# Substitutions in a nanobody against a bacterial HIT domain protein

The starting design was a 121-residue nanobody (VHH) modelled against a bacterial HIT domain-containing protein.

Target sequence: MVRLAEAADTDGPLLGHLMLVAQKMAAKLGLSNGFRLVINNGRHAGESVPHLHIHLLAGRPMQWPPG

Starting nanobody: EVQLVESGGGTVQPGGSLRLSCEVSGTISDDIILGWDRQAPGKQRELVATIDDDGDEDYADSVKGRFAISRDKDKNTVYLEMNNLKPEDTAVYYCDVFTFNREVGVLSLSWGQGTQVTVSS

Computed backbone of the complex, before any changes:
Amino acid sequence: MVRLAEAADTDGPLLGHLMLVAQKMAAKLGLSNGFRLVINNGRHAGESVPHLHIHLLAGRPMQWPPG
Amino acid sequence: EVQLVESGGGTVQPGGSLRLSCEVSGTISDDIILGWDRQAPGKQRELVATIDDDGDEDYADSVKGRFAISRDKDKNTVYLEMNNLKPEDTAVYYCDVFTFNREVGVLSLSWGQGTQVTVSS
């Protein structure tokens, strides 16, 4: 899967599991103060690699709005 | 980049057995979860089994007791032993890799081209 926008409805179970893997990784890393998940879909969102990636951001206070 | 090569698919009679293999190569991150999913035509993809770096296994209810996932860490290969196969198991089986790179904080999902398993008389 190159990007989220290309997912089919039939990919739902795999995408759900991907979210749970992200949760398990956050727990392993002890991110009790919070974390942010980012999927960069498309050029204006900063997609740089043509494979579905989730960025796990943590370890500091983060600003809102993003971007 | 991770590359996946599945093998071991084929045609077998009901009650038969098959062993699927998946070689995982390329840039390997610090943490990986390996697994198998399957898709029959017109159906949703179904996660079948997973195994993590600690050797923890998880199975879909539909295959518990019949399928066994295993991993050879030295060869970076994952296997799916499928026993007591039923016509309902007919599908393309895909090897899955969930990787997490701790240095850059990136989680990825990749899968291969798939291998056909057909259970028929």

Nothing was measured in the laboratory: every structure and outcome here was computed. Residues are numbered sequentially along each chain, without an antibody numbering scheme.

The nanobody's CDR3 loop ran beside a target strand, with backbone hydrogen bonds from G105 to target L56 and from L107 to target I54. Its F98, F100, L107 and L109 covered a hydrophobic helical surface that included target L14, L18, V21, M25 and L29. CDR1 residues D31 and I33 and framework residues R45, L47 and W111 added contacts.

## D31M/S108T

D31M/S108T was predicted to bind about as well as the starting design, which remained the incumbent, the best design so far. Binder S108 had only brushed target L52 and H53, whereas T108 hydrogen-bonded to H53. Contact with target M25 passed from binder position 31 to I32, and binder L107 stopped packing against target I54. These changes may have offset one another.

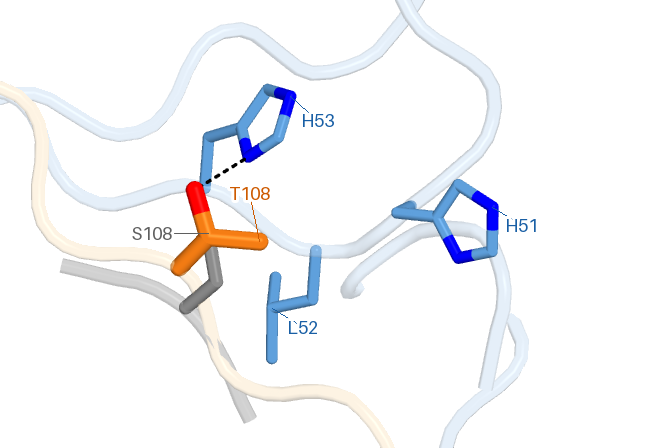
S108T beside target H51, L52 and H53, with the old side chain gray, the new one orange and target residues blue. These views use one predicted model apiece and draw its polar contacts as dashes; the text counts only contacts that most of the models share.

## D31Y/F100P

D31Y/F100P was predicted to weaken binding and was set aside. Binder D31 had touched target M25, while F100 had covered target M25, L29 and L56. The new design could not be placed reliably, so its contacts were unknown. Losing the aromatic ring was a plausible cause, though neither substitution was tested alone.

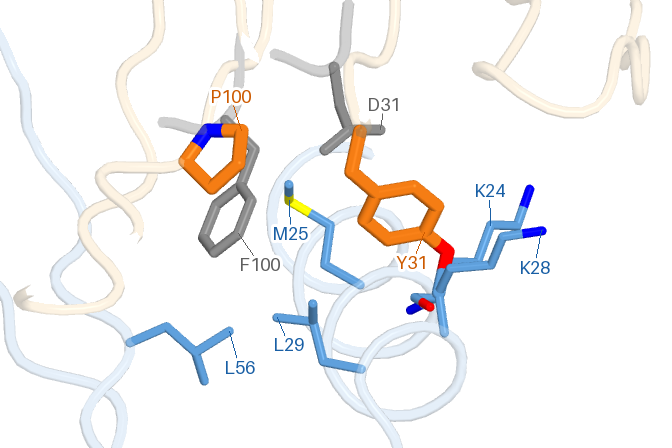
F100P and D31Y with target K24, M25, K28, L29 and L56.

## D54A/L107A

The D54A/L107A design was predicted to bind worse than the incumbent. Binder L107 had nestled among target L18, V21, A22 and I54, while D54 had only grazed target K28. No dependable complex emerged, but alanine probably left much of the leucine's hydrophobic site empty.

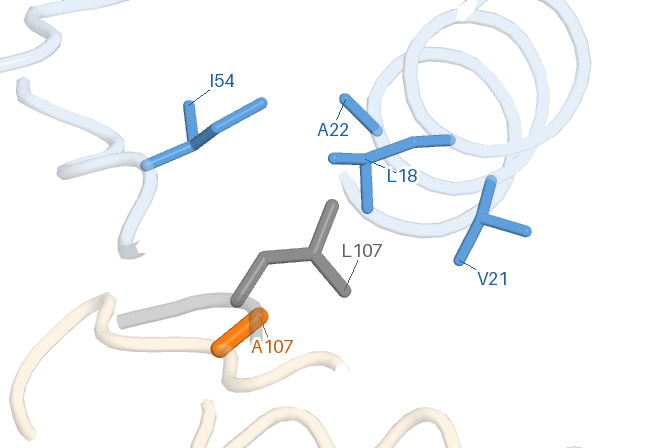
L107A, overlaid on the earlier design's pose, with target L18, V21, A22 and I54.

## V106I

V106I was predicted to leave binding essentially unchanged and was not kept. Valine and isoleucine both rested against target H53 and H55. Both are hydrophobic, beta-branched and suited to strands, and the extra carbon found no new partner.

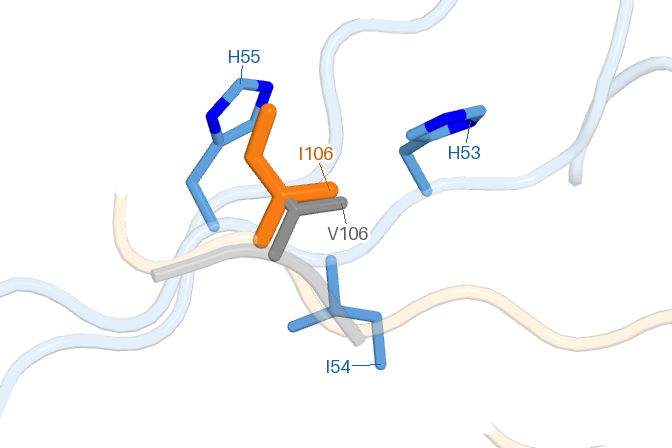
V106I beside target H53, I54 and H55.

## F98Y/G105Y

F98Y/G105Y was predicted to improve binding and became the incumbent. Binder Y98 preserved the ring's contacts with target H17, L18 and V21 and added a hydrogen bond to H17. Binder Y105 kept the backbone bond to target L56 and, unlike glycine, had a side chain to lay against target L29 and L56. Each extended an existing contact, and either or both could have supplied the gain.

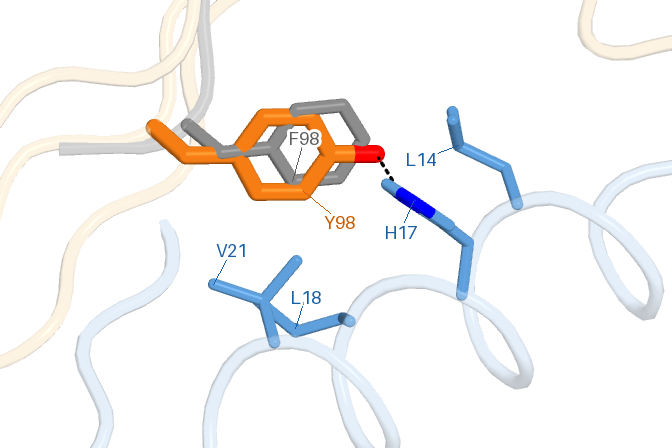
F98Y with target L14, H17, L18 and V21.

## I33F/F100S

I33F/F100S was predicted to bind far worse than the new incumbent, and its position on the target was uncertain. Binder I33 had sat against target V21, where phenylalanine may have been too bulky. At binder position 100, a small polar serine was unlikely to replace the ring's coverage of target M25, L29 and L56.

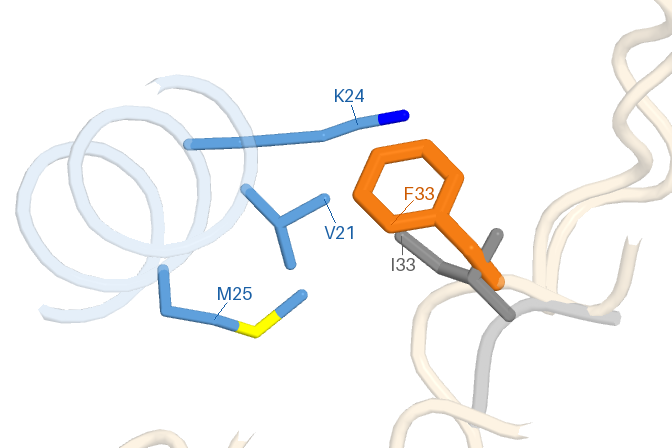
I33F, overlaid on the earlier design's pose, with target V21, K24 and M25.

## F100N/L109P

F100N/L109P was predicted to impair binding severely and was dropped. Binder F100 lost its hydrophobic ring to a polar amide, and proline replaced a leucine that had touched target L14 and L18. Without a reliable structure the effects could not be separated, although every design lacking F100 had so far fared badly.

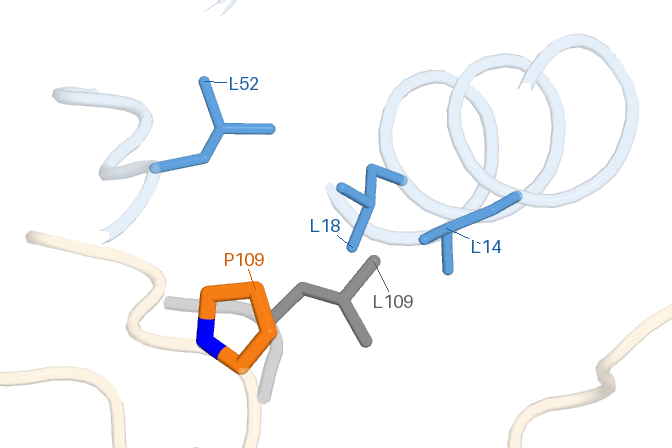
L109P with target L14, L18 and L52.

## D96G/V106T

With D96G/V106T, the nanobody was predicted to bind worse, and the incumbent stood. Binder D96 had made only marginal contact with target L14, while V106 had leaned on target H53 and H55. Threonine's hydroxyl may have suited that spot poorly, or glycine may have loosened the base of CDR3. The modelled complex was too uncertain to tell.

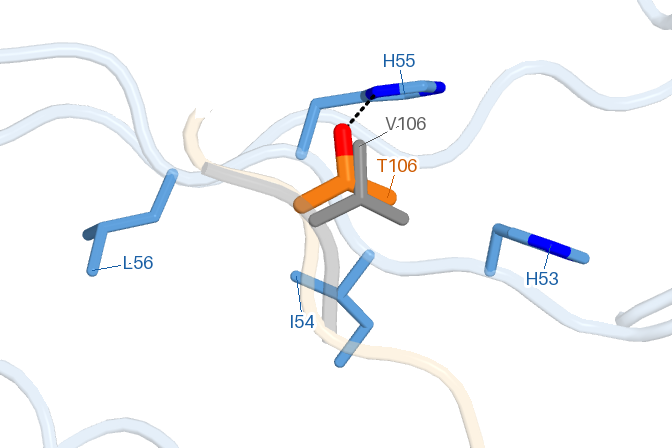
V106T with target H53, I54, H55 and L56.

## D96N/R102G

D96N/R102G was predicted to weaken binding and was not carried forward. Binder R102 had been near the similarly positive target K28, so its removal might have been expected to help, and D96 had hardly reached the target. The old contacts did not explain the loss, and no trustworthy new ones were available.

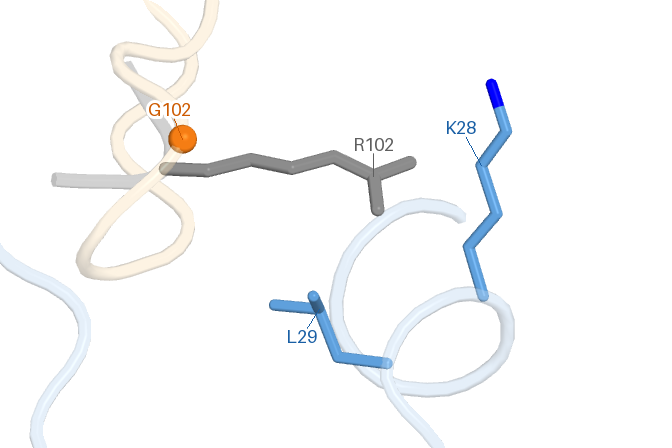
R102G, overlaid on the earlier design's pose, with target K28 and L29.

## Y105S/L107R

The Y105S/L107R design was predicted to bind far worse and had no well-defined placement. Serine removed the binder ring that had covered target L29 and L56. Arginine brought a charge to the hydrophobic site formed by target L18, V21 and A22, where burying it would probably have been costly.

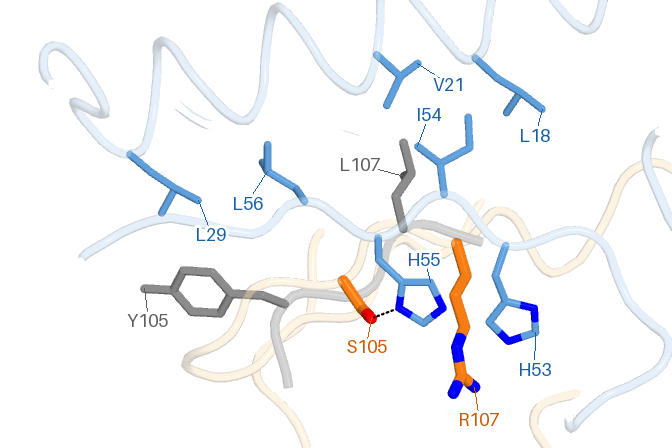
L107R and Y105S with target residues including L18, V21, L29, I54 and L56.

## D31N/L107I

D31N/L107I was predicted to weaken binding greatly. In the incumbent, D31 touched target M25 and formed a salt bridge with target K28, which neutral asparagine could not reproduce. Isoleucine branches closer to the backbone than leucine and may have fitted poorly against target L18, V21 and A22. No reliable complex was available to check either idea.

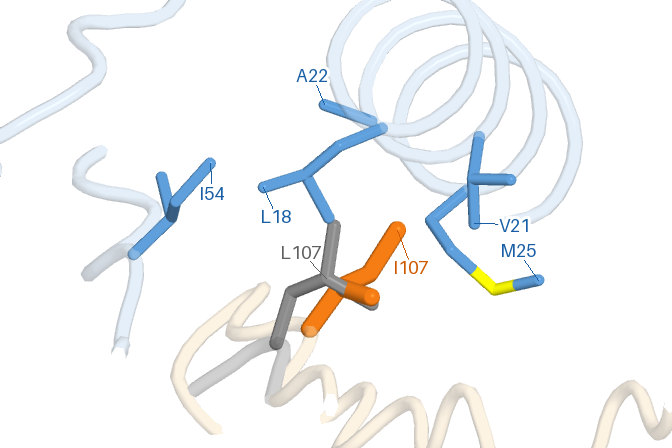
L107I, overlaid on the earlier design's pose, with target L18, V21, A22, M25 and I54.

## D96N/L107I

D96N/L107I was predicted to bind far worse, with no convincing placement, so the incumbent stayed. Binder D96 had been peripheral, whereas L107 had been central. Two large losses sharing L107I suggested that the site needed leucine's shape as well as its hydrophobicity. However, D96N had also appeared in an earlier losing design and could have contributed.

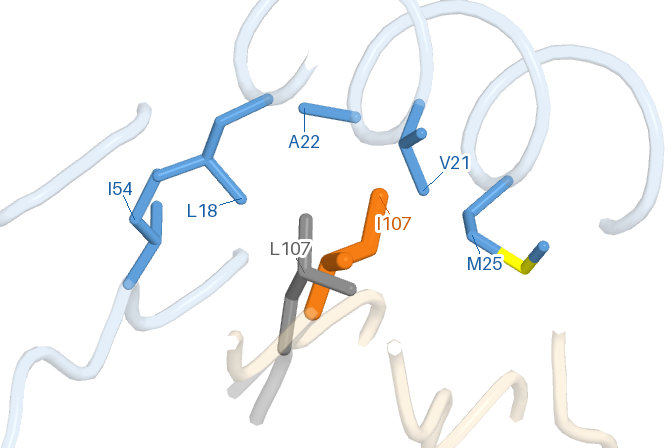
L107I among target L18, V21, A22, M25 and I54, shown on the earlier design's pose.

## D31M

On its own, D31M was predicted to strengthen binding, and it joined F98Y/G105Y in the incumbent. The contacts offered little explanation. Binder M31 had no steady partner, giving up the aspartate's contact with target M25 and salt bridge to target K28, while binder I32 picked up M25. The substitution had brought no gain alongside S108T in the starting design, so its context apparently mattered.

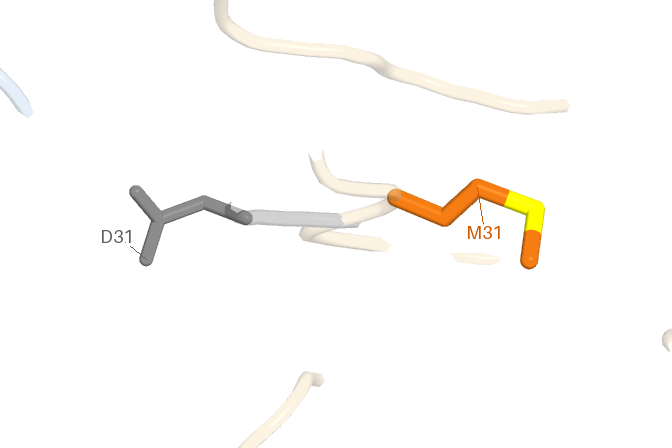
D31M, with the old binder overlaid on the new pose and no target residue near enough to draw.

## F100L/S108F

F100L/S108F was predicted to impair binding and was discarded. Binder L100 still reached target M25 and L29 but no longer L56. Binder F108 settled against target H53, which serine had only skimmed, and binder L109 and S110 gained hydrogen bonds to target H51. The additions may have mattered less than F100's reach from helix to strand, although F108 could have carried its own cost.

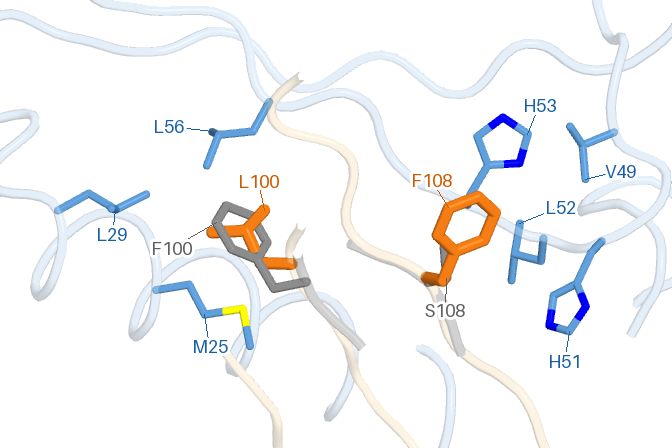
F100L and S108F with target residues including M25, L29, H51, H53 and L56.

## V106I/L109P

The V106I/L109P design was predicted to bind far better and became the incumbent. Binder I106 kept valine's contacts with target H53 and H55. Binder L109 had touched target L14 and L18 and shared a backbone hydrogen bond with target L52. P109 instead lay against target L18 and L52 and made a backbone hydrogen bond to target H51.

Elsewhere, binder M31 now met target M25, K28 and L29, while binder I32 lost its packing with M25 and binder R45 its backbone bond to target T10. Proline may have stiffened CDR3 in a favorable shape. V106I had been neutral in the starting design, which pointed toward L109P, but the proline was never tested alone. Its presence here also made F100N the likelier cause of the F100N/L109P loss.

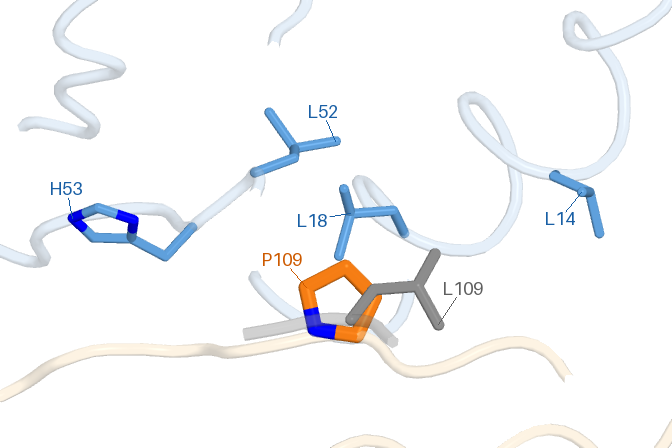
L109P beside target L14, L18, L52 and H53.

## Y98R/S108R

Y98R/S108R was predicted to weaken binding sharply, and the complex became uncertain. Binder Y98 had combined a hydrogen bond to target H17 with ring contacts on target H17, L18 and V21, a role that a flexible, charged arginine probably could not fill. Binder S108 had scarcely met target H53, so that substitution's share was unclear.

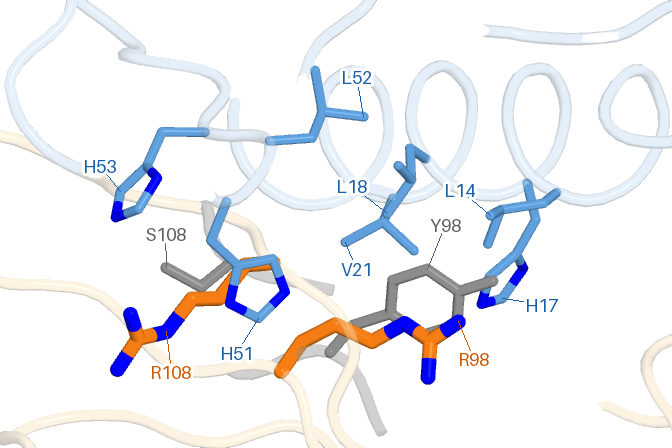
Y98R and S108R with target residues including H17, L18, V21 and H53.

## I32L/L107T

I32L/L107T was predicted to bind far worse than the incumbent and could not be positioned with confidence. Binder I32 had only grazed target M25, whereas L107 had fitted among target L18, V21, A22 and I54. The shorter, polar threonine was therefore the more likely cause.

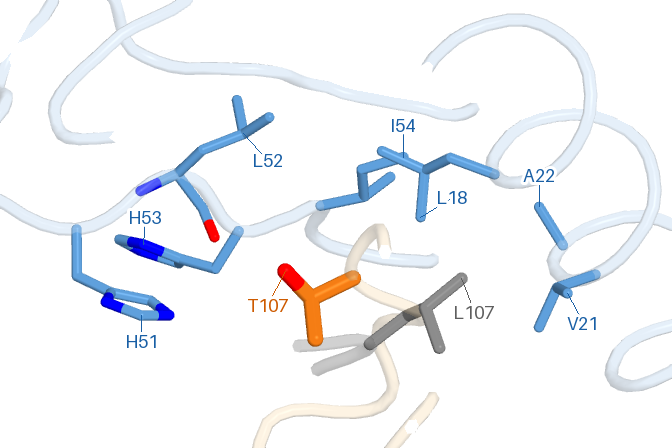
L107T, overlaid on the earlier design's pose, with target residues including L18, V21, A22 and I54.

## The final design and what the target wants

The best design carried D31M/F98Y/G105Y/V106I/L109P. It was predicted to bind far better than the start, with a confidently modelled interface.

Final nanobody: EVQLVESGGGTVQPGGSLRLSCEVSGTISDMIILGWDRQAPGKQRELVATIDDDGDEDYADSVKGRFAISRDKDKNTVYLEMNNLKPEDTAVYYCDVYTFNREVYILSPSWGQGTQVTVSS

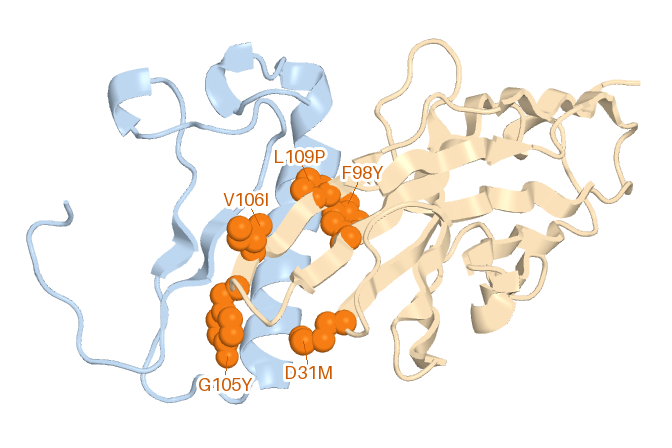
The whole final complex, with the target pale blue, the binder pale orange and side chains that differ from the start as orange spheres.

The predictions favored a CDR3 that paired its backbone with target I54 and L56 while covering the neighboring helical surface with hydrophobic side chains. Binder L107 and F100 appeared to anchor this arrangement. Every design replacing either was predicted to bind worse, even with conservative L107I or F100L, although each also carried a second substitution.

Around those anchors, the favored binder had tyrosines at 98 and 105, valine or isoleucine at 106, proline at 109 and methionine at 31. Binder W111 covered target M1, L14 and L52. Binder D52, D53 and D54 formed salt bridges with target K28 in the final model, suggesting that this CDR2 patch should stay acidic. The predictions argued against small or polar residues at binder positions 100 and 107, beta branching at 107, and arginine at 98 or 107, where it would face the target's hydrophobic surface.